# Shaping a minibinder for a receiver domain protein

The target is a cyclic-phosphate processing receiver domain-containing protein from unclassified Deltaproteobacteria, and the sequence used may be just one domain of it.

Target sequence: MLSQLDAMPGGCVFDDFNSQEEQPSILALEDEDYRIGVFEEMFAPHTVVATDFVPEFLKLAERGSWRLILMDHDLSTEADAITGVDASIYLADPEGAAFAASSHTPIVVHSLNLPAAGEMLKCLWTWEGPLIRVPFHRLPEYGSWLMSLIG

The site centres on a strand, Leu131 to Val134. On one side lie a helix bearing Leu114 and Leu121 and a loop running from Trp125 to Pro130. On the other lie helical residues including Arg138, Tyr142, Trp145 and Leu149.

The starting 66-residue binder: QEYENFLKEPPPGSIIMLAKKRHWKALKKLAKKGLVKIYYDPETDRPLFVEIPGETLFEFILKNYQ

Computed backbone of the complex, before any changes:
């Protein structure tokens, strides 16, 4: 009975090798659409995945295989909102799943909130990959260099 | 003092990188040559961050000081 089902026809014999899989390679903690657009333009043809929600950001970081992580601080206008400092604390936890999966990935802290950017860098002291500080308005000046990091 | 100013107002024209403990000797050597600037924790006198002028030098450090 089951052996008769093995004869079901397949598709084309050799064309399956040509599928191109676009893997998102850039993870962004960012809430502003125009900034996300800048990232997409700057790093084309790499795919940018962006979120303004820290728990989602950490879950995405658990995937691994990111080539670059871009982090802002201010993610919402609501009082008591979770921030990039909170994301930095959880990312930097050596026992956390996000650290295990992504700890060698370059991080750019690009927030224009200078005291917060400093605190994020301090919270990320355990990070094993490059930890880079460039304010957002200066990021395009480093585009070719950042592209060389992500291959 | 310099460390506190760095935390508040990181230099906008430089790439800032975490000064990993295994690289401190090499980073201090580069700093003596004027190729990088090391920011120290004023309480512990340990390197925390390195400022790297220009993307080419950072690329060398990244490749050699992983």

Below, residues numbered up to 66 are the binder's, and those above 100 are the target's. All structures and binding effects here are computed, and however plausible, none has been measured. Each round alters the current lead, the best design so far, and is compared with it.

## The binder's first strand and third helix

Does changing methionine 17 to isoleucine and glutamate 55 to serine enhance predicted affinity over the starting design?

No, it diminishes it. Met17, in the binder's first strand, only grazes the target's Leu131, while Glu55, in the third helix, rests against Trp145. The variant yields no reliable bound arrangement, so its contacts cannot be read. Serine may be too short to cover the tryptophan, but either change could be responsible, and both are dropped.

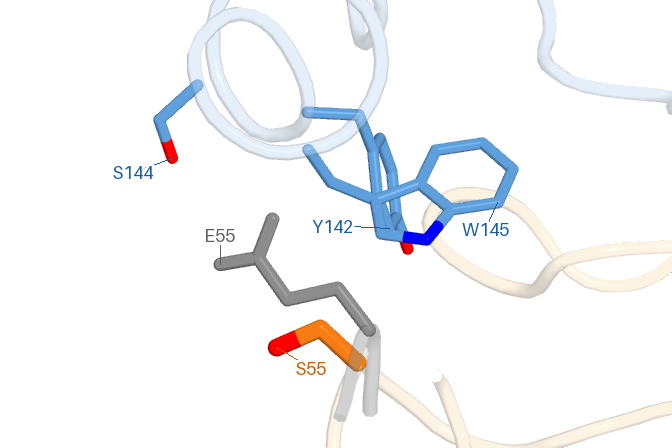
Glutamate 55 to serine near Tyr142, Ser144 and Trp145, with the variant laid onto the earlier pose, the old side chain gray, the new one orange and target residues blue. These views use one predicted model apiece and draw its polar contacts as dashes; the text goes by what most predictions agree on, which may be fewer bonds.

A quick check on isoleucine 15 to phenylalanine with isoleucine 16 to leucine: is the prediction a gain, a loss or a wash?

A gain. Ile15 touches the target's Tyr142 and Trp145, and the larger Phe15 also reaches Ile132 and Val134, plausibly filling more of this hydrophobic patch. Leu16 keeps its predecessor's backbone hydrogen bond and side-chain contact with Arg133. The binder also shifts: Leu7 replaces Pro10 against Arg133 and bonds to it through the backbone, while Lys8 meets Leu114. The pair shares the credit and is carried forward.

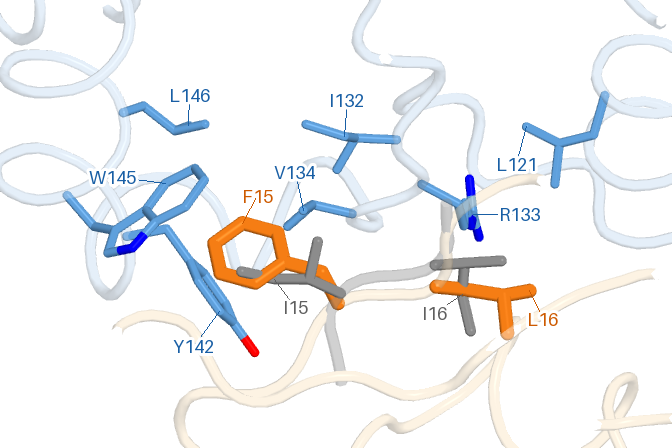
Isoleucine 15 to phenylalanine and isoleucine 16 to leucine, with the target's Ile132, Arg133, Val134, Tyr142 and Trp145.

Is threonine 56 to valine a good idea or a bad one for predicted binding?

A good idea, as modelled affinity rises. Neither residue at this third-helix position makes lasting contact with the target, so the contacts offer no explanation. Exchanging a hydroxyl for a methyl might improve the binder's own packing. Val56 joins the current lead.

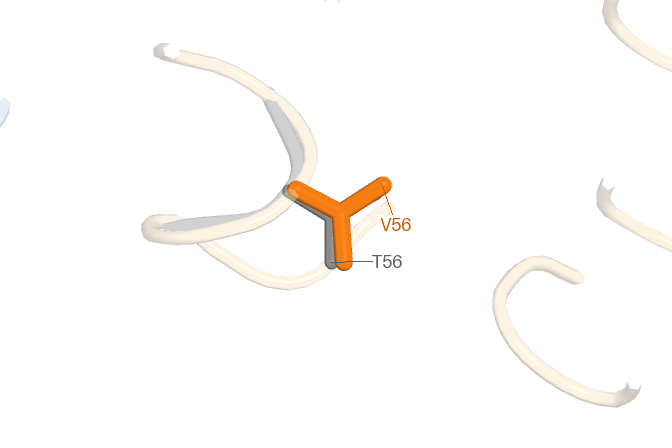
Threonine 56 to valine, with no target residue near enough to draw.

## The tail, the hydrophobic patch and the outlying positions

Where does tyrosine 65 to isoleucine stand against the current lead in predicted binding?

Far behind. Tyr65, in the binder's tail, lies across the target's Glu128, Gly129 and Pro130, whereas isoleucine reaches only Pro130. A broad, flat ring probably covers this loop better than a short, branched chain. Hydrogen bonds from Tyr3 to Lys122 and from Lys20 to the Trp125 backbone also vanish. Tyrosine stays.

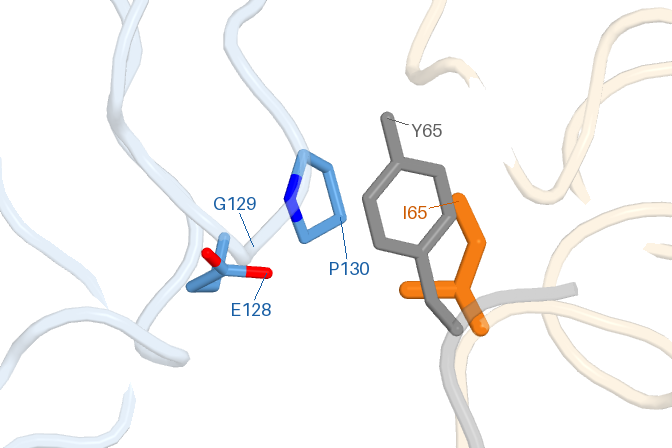
Tyrosine 65 to isoleucine beside the target's Glu128, Gly129 and Pro130.

What is phenylalanine 15 to isoleucine predicted to do to binding?

Diminish it. In the current lead, Phe15 touches the target's Ile132, Val134, Tyr142, Trp145 and Leu146. Isoleucine keeps only the first three, and Glu55 also loses touch with Trp145. Poorer coverage of the patch is a reasonable explanation in this setting. This lone reversal suggests that phenylalanine contributed to the earlier paired gain, and Phe15 is retained.

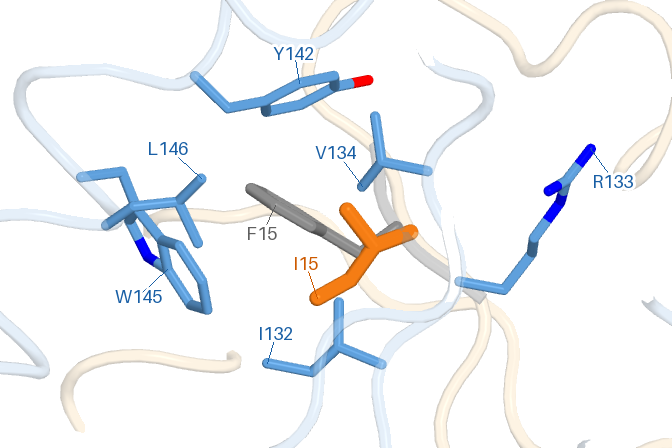
Phenylalanine 15 to isoleucine among the target's Ile132, Val134, Tyr142, Trp145 and Leu146.

Is a gain, a loss or no change predicted from lysine 33 to glutamate, valine 36 to isoleucine and proline 42 to lysine?

A gain. Position 33 lies in the binder's second helix and the other two in loops, and none engages the target steadily before or after. Any benefit is presumably indirect, perhaps through the fold, and cannot be assigned to one change. All three are kept.

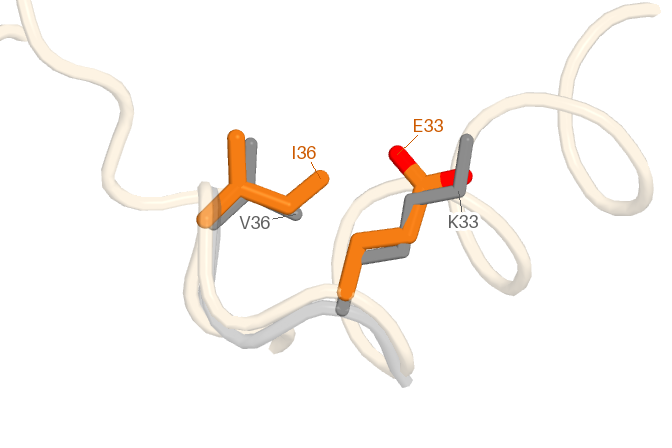
Lysine 33 to glutamate and valine 36 to isoleucine, with no target residue within drawing range.

Do phenylalanine 15 to valine and isoleucine 52 to alanine enhance predicted affinity over the current lead?

Yes, greatly. Yet Val15 keeps only Tyr142 and Trp145 from phenylalanine's partners, and position 52, in the third strand, stays clear of the target. Phe58 gains contact with Leu149, while Glu55 leaves Trp145 and Pro11 loses a backbone hydrogen bond to Tyr142.

These contacts do not readily explain so large a gain. Since isoleucine at 15 does worse than phenylalanine, smaller is not simply better. Perhaps trimming both positions lets the third helix settle differently. The two changes enter the current lead together.

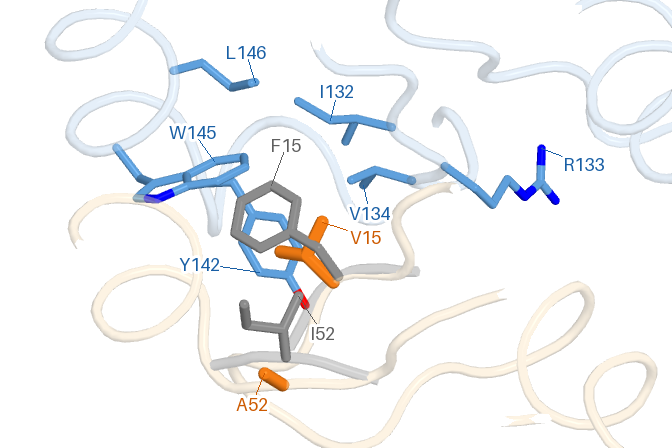
Phenylalanine 15 to valine and isoleucine 52 to alanine, with the target's Ile132, Val134, Tyr142, Trp145 and Leu146.

## The flanks of the interface

A quick check on phenylalanine 6 to tyrosine with tyrosine 65 to phenylalanine: a predicted gain, loss or wash?

A loss. In the first helix, Phe6 brushes the target's Arg133, and tyrosine makes no lasting contact. Phe65 still covers Gly129 and Pro130 but, like isoleucine before it, misses Glu128, hinting that tyrosine's hydroxyl matters. Glu9 loses its links to His137 and Arg138, and Leu7 its hydrogen bond to Arg133. New contacts from Gly13, Val15 and Phe58 apparently do not compensate. The changes cannot be separated, and neither is kept.

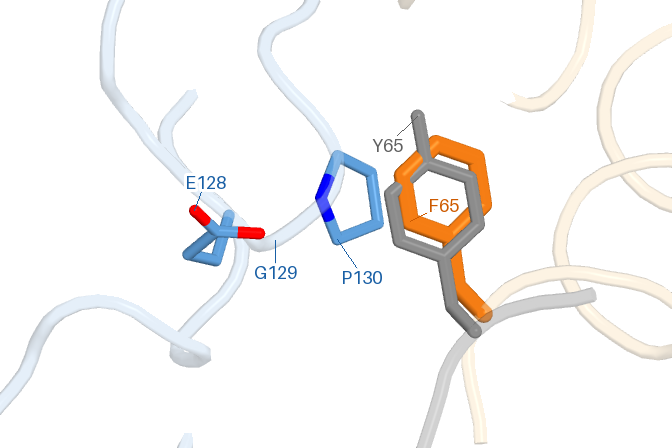
Tyrosine 65 to phenylalanine against the target's Glu128, Gly129 and Pro130.

Are phenylalanine 49 to leucine and isoleucine 61 to valine a good idea or a bad one for modelled binding?

A bad idea, as predicted binding drops sharply. The partners are unchanged: position 49 in the third strand still meets the target's Leu121, and position 61 in the third helix meets Pro130 and Leu149. Both replacements are smaller, so they may fit more loosely against the target or within the binder, though the contacts do not show this. Both are discarded.

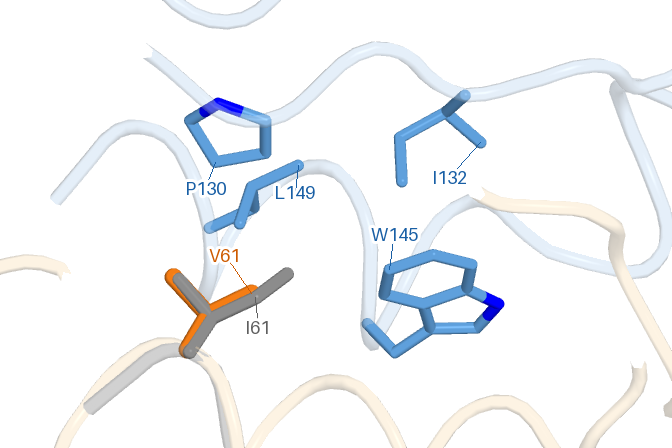
Isoleucine 61 to valine near the target's Pro130, Ile132, Trp145 and Leu149.

Where does leucine 62 to lysine place the binder relative to the current lead in predicted affinity?

Behind it. Leu62, in the third helix, touches the target's Leu149 in the starting design, but here neither it nor lysine has a steady partner. The only new contact is a backbone hydrogen bond from Pro11 to Arg138, which does not explain a decline. A charge may be unwelcome so near the hydrophobic face bearing Phe58 and Ile61. Leucine remains.

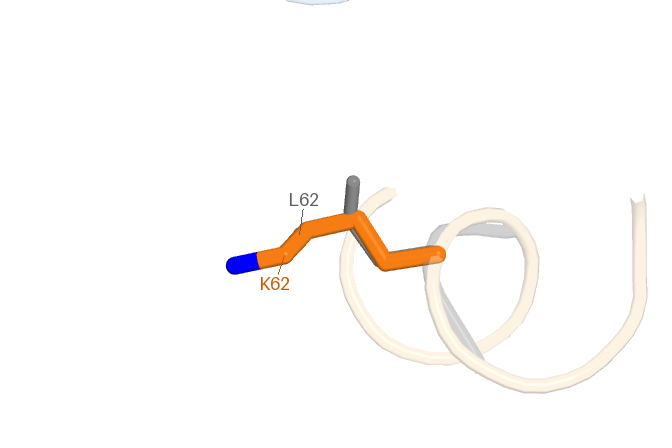
Leucine 62 to lysine, with no target residue close enough to appear.

## The first strand and its neighbouring loops

What are glutamate 9 to histidine and leucine 18 to glutamate predicted to do to binding?

Diminish it greatly. Glu9, in the loop before the first strand, hydrogen-bonds to the target's His137 and forms a salt bridge with Arg138, and histidine does neither. Glu18 keeps leucine's contacts with Trp125 and Leu131, including the backbone bond to Leu131, but sets a charge against nonpolar surface, which is probably costly. The Leu7 bond to Arg133 and the contacts of Pro10 with Arg138 and Tyr65 with Glu128 also go, although Pro11 and Gly13 gain backbone bonds. Either change could contribute, and both are dropped.

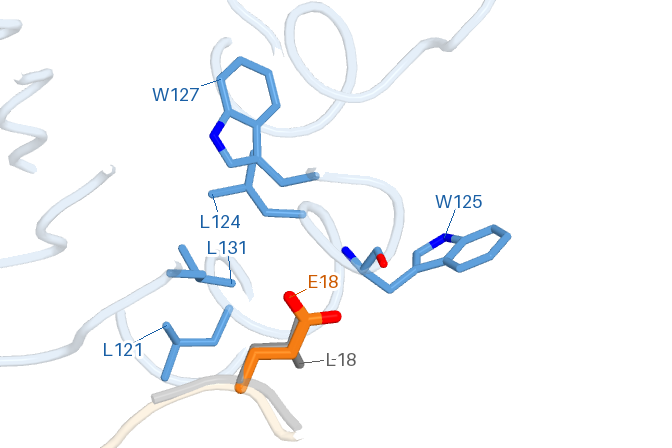
Leucine 18 to glutamate among the target's Leu121, Leu124, Trp125, Trp127 and Leu131.

Is a gain, a loss or no change expected from proline 10 to valine, serine 14 to leucine and valine 15 to isoleucine?

A loss. Pro10 nestles against the target's Pro135 and Arg138, with a backbone bond to the latter, whereas valine merely skims Leu114. Leu14 trades serine's backbone bond to Tyr142 for one to Arg133 and touches Leu114. Ile15 adds Ile132, Val134 and Arg138 but leaves Trp145. The binder shifts, pulling Leu7 and Lys8 from their partners while Pro12, Gly13 and Leu18 find new ones. Losing proline's rigidity may reshape the loop, but no single cause is isolated. The current lead stands.

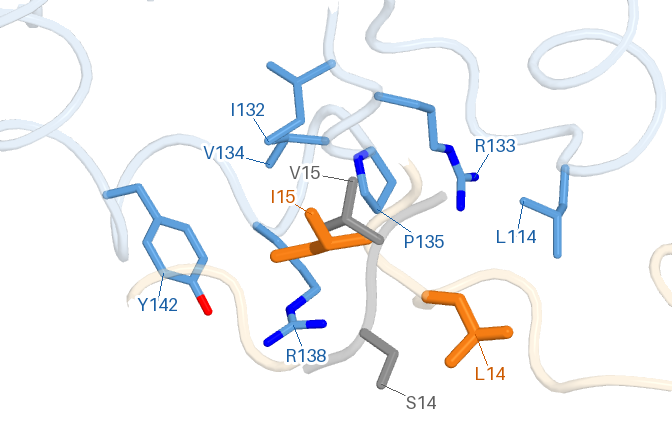
Valine 15 to isoleucine and serine 14 to leucine near the target's Leu114, Ile132, Arg133, Val134, Arg138 and Tyr142, with the old binder laid onto the new pose.

Do glutamine 1 to arginine, asparagine 5 to aspartate and leucine 18 to alanine enhance computed affinity?

No, it is comparable. Positions 1 and 5, at the binder's N-terminal end, have no steady target partner either way. Ala18 preserves the backbone bond and contact with Leu131 but no longer reaches Trp125. The binder's Leu48 now touches that tryptophan, which may make up the difference. The changes are not adopted.

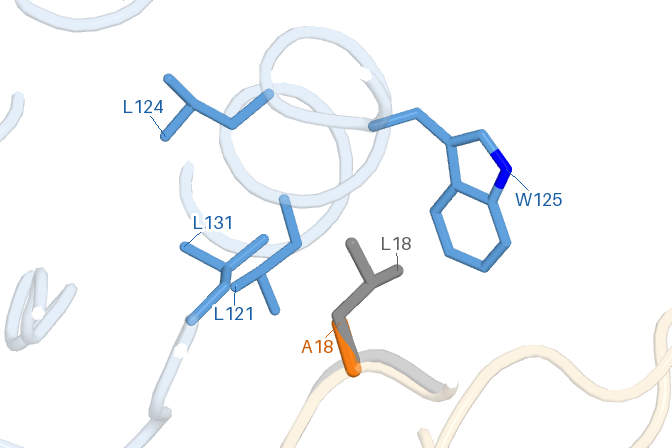
Leucine 18 to alanine beside the target's Leu121, Leu124, Trp125 and Leu131.

A quick check on glutamate 9 to isoleucine: a predicted gain, loss or wash?

A wash. Isoleucine gives up the hydrogen bond to the target's His137 and the salt bridge to Arg138. The binder shifts and loses the Leu7 and Lys8 contacts, but Pro12 and Ser14 form backbone bonds to Arg133, and Gly13 forms one to Arg138. The salt bridge therefore seems replaceable. That points toward Glu18 in the earlier large loss, although histidine at 9 need not behave like isoleucine. Glu9 stays.

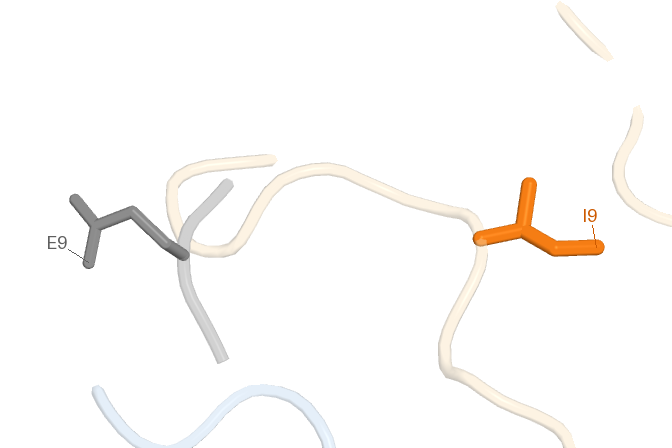
Glutamate 9 to isoleucine, with the old binder laid onto the new pose and no target residue near enough to draw.

Are leucine 16 to glutamine and lysine 20 to valine a good idea or a bad one for predicted binding?

A bad idea, with a steep fall in modelled affinity. Gln16 retains leucine's contacts with the target's Arg133 and even adds a hydrogen bond. Lys20, just past the strand, hydrogen-bonds to the backbone of Trp125 and Trp127, which valine's side chain cannot do. Leu7, Lys8 and Pro10 also lose packing, despite new backbone bonds from Phe6, Pro11 and Gly13. Losing the lysine anchor is a plausible cause, though glutamine may share the blame. Neither change is kept.

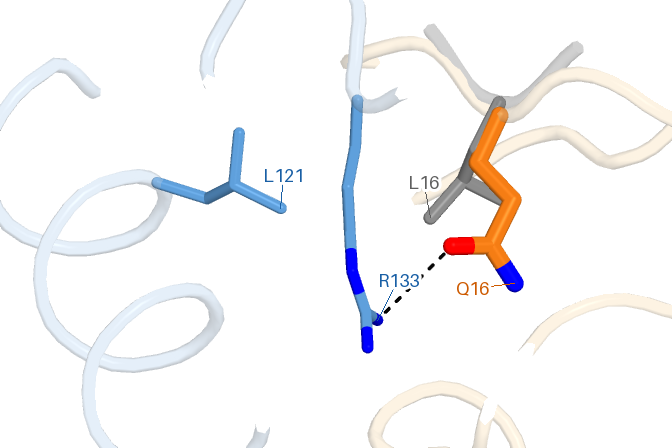
Leucine 16 to glutamine near the target's Leu121 and Arg133.

Where do proline 10 to glutamine and lysine 20 to isoleucine leave predicted binding relative to the current lead?

Behind it. Gln10 abandons the target's Pro135 and Arg138 for Leu114, and Ile20 only brushes Trp125, without lysine's hydrogen bonds. The binder shifts, exchanging the Leu7 and Lys8 contacts for backbone bonds from Pro12, Gly13 and Ser14. A similar exchange is harmless with isoleucine at 9, so the lost Pro10 or Lys20 interactions are likelier causes. The current lead is unchanged.

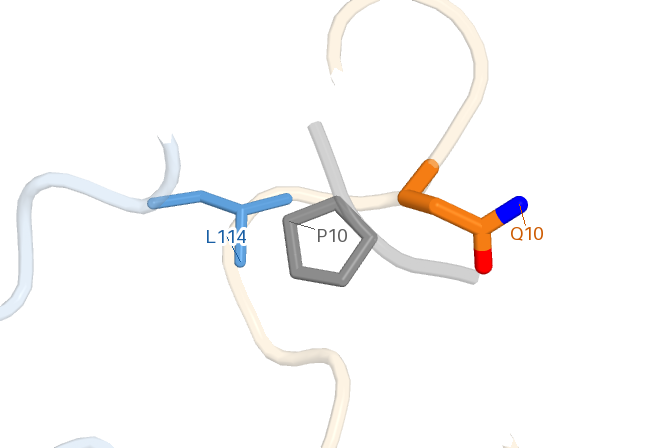
Proline 10 to glutamine beside the target's Leu114, with the old binder laid onto the new pose.

## What this target wants

The best design overall carries Val15, Leu16, Glu33, Ile36, Lys42, Ala52 and Val56. It is predicted to bind far better than the starting design, and its interface is modelled with confidence.

Its sequence: QEYENFLKEPPPGSVLMLAKKRHWKALKKLAKEGLIKIYYDKETDRPLFVEAPGEVLFEFILKNYQ

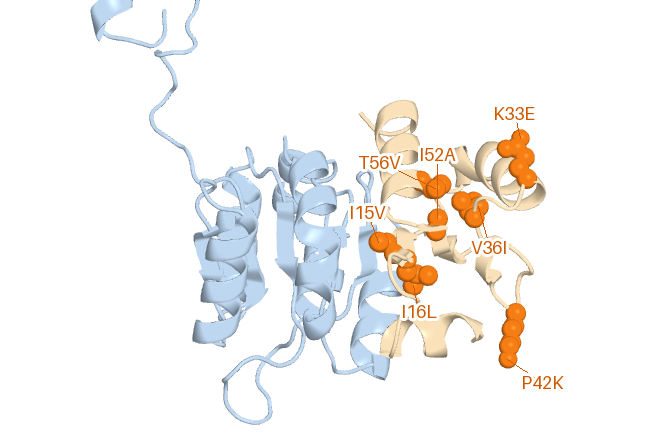
The whole final complex, with the target pale blue, the binder pale orange and side chains that differ from the start as orange spheres.

The predictions favor a binder strand that pairs with the target's strand, through backbone bonds from Leu16 to Arg133 and from Leu18 to Leu131. Nonpolar side chains suit it. At 18, alanine appears tolerable, while glutamate accompanies a large loss. At 15, facing Tyr142 and Trp145, the best result comes from valine together with Ala52. Otherwise phenylalanine outperforms isoleucine.

Around the strand, the predictions favor full-sized hydrophobic residues: Phe49 on the target's Leu121, Phe58 on Trp145 and Leu149, and Ile61 on Pro130 and Leu149. Tyr65 covers the loop from Glu128 to Pro130, and the binder's Arg22 forms a salt bridge with Glu128. Lys20, bonding to the target's backbone, and Pro10, against Pro135 and Arg138, both look worth keeping, although neither is tested alone. The Glu9 salt bridge seems optional.

The predictions argue against isoleucine at 65, lysine at 62, nonpolar residues at 20 and shrinking 49 and 61 together. They also reward some changes that never touch the target, such as Val56, so more contacts alone do not make a better design.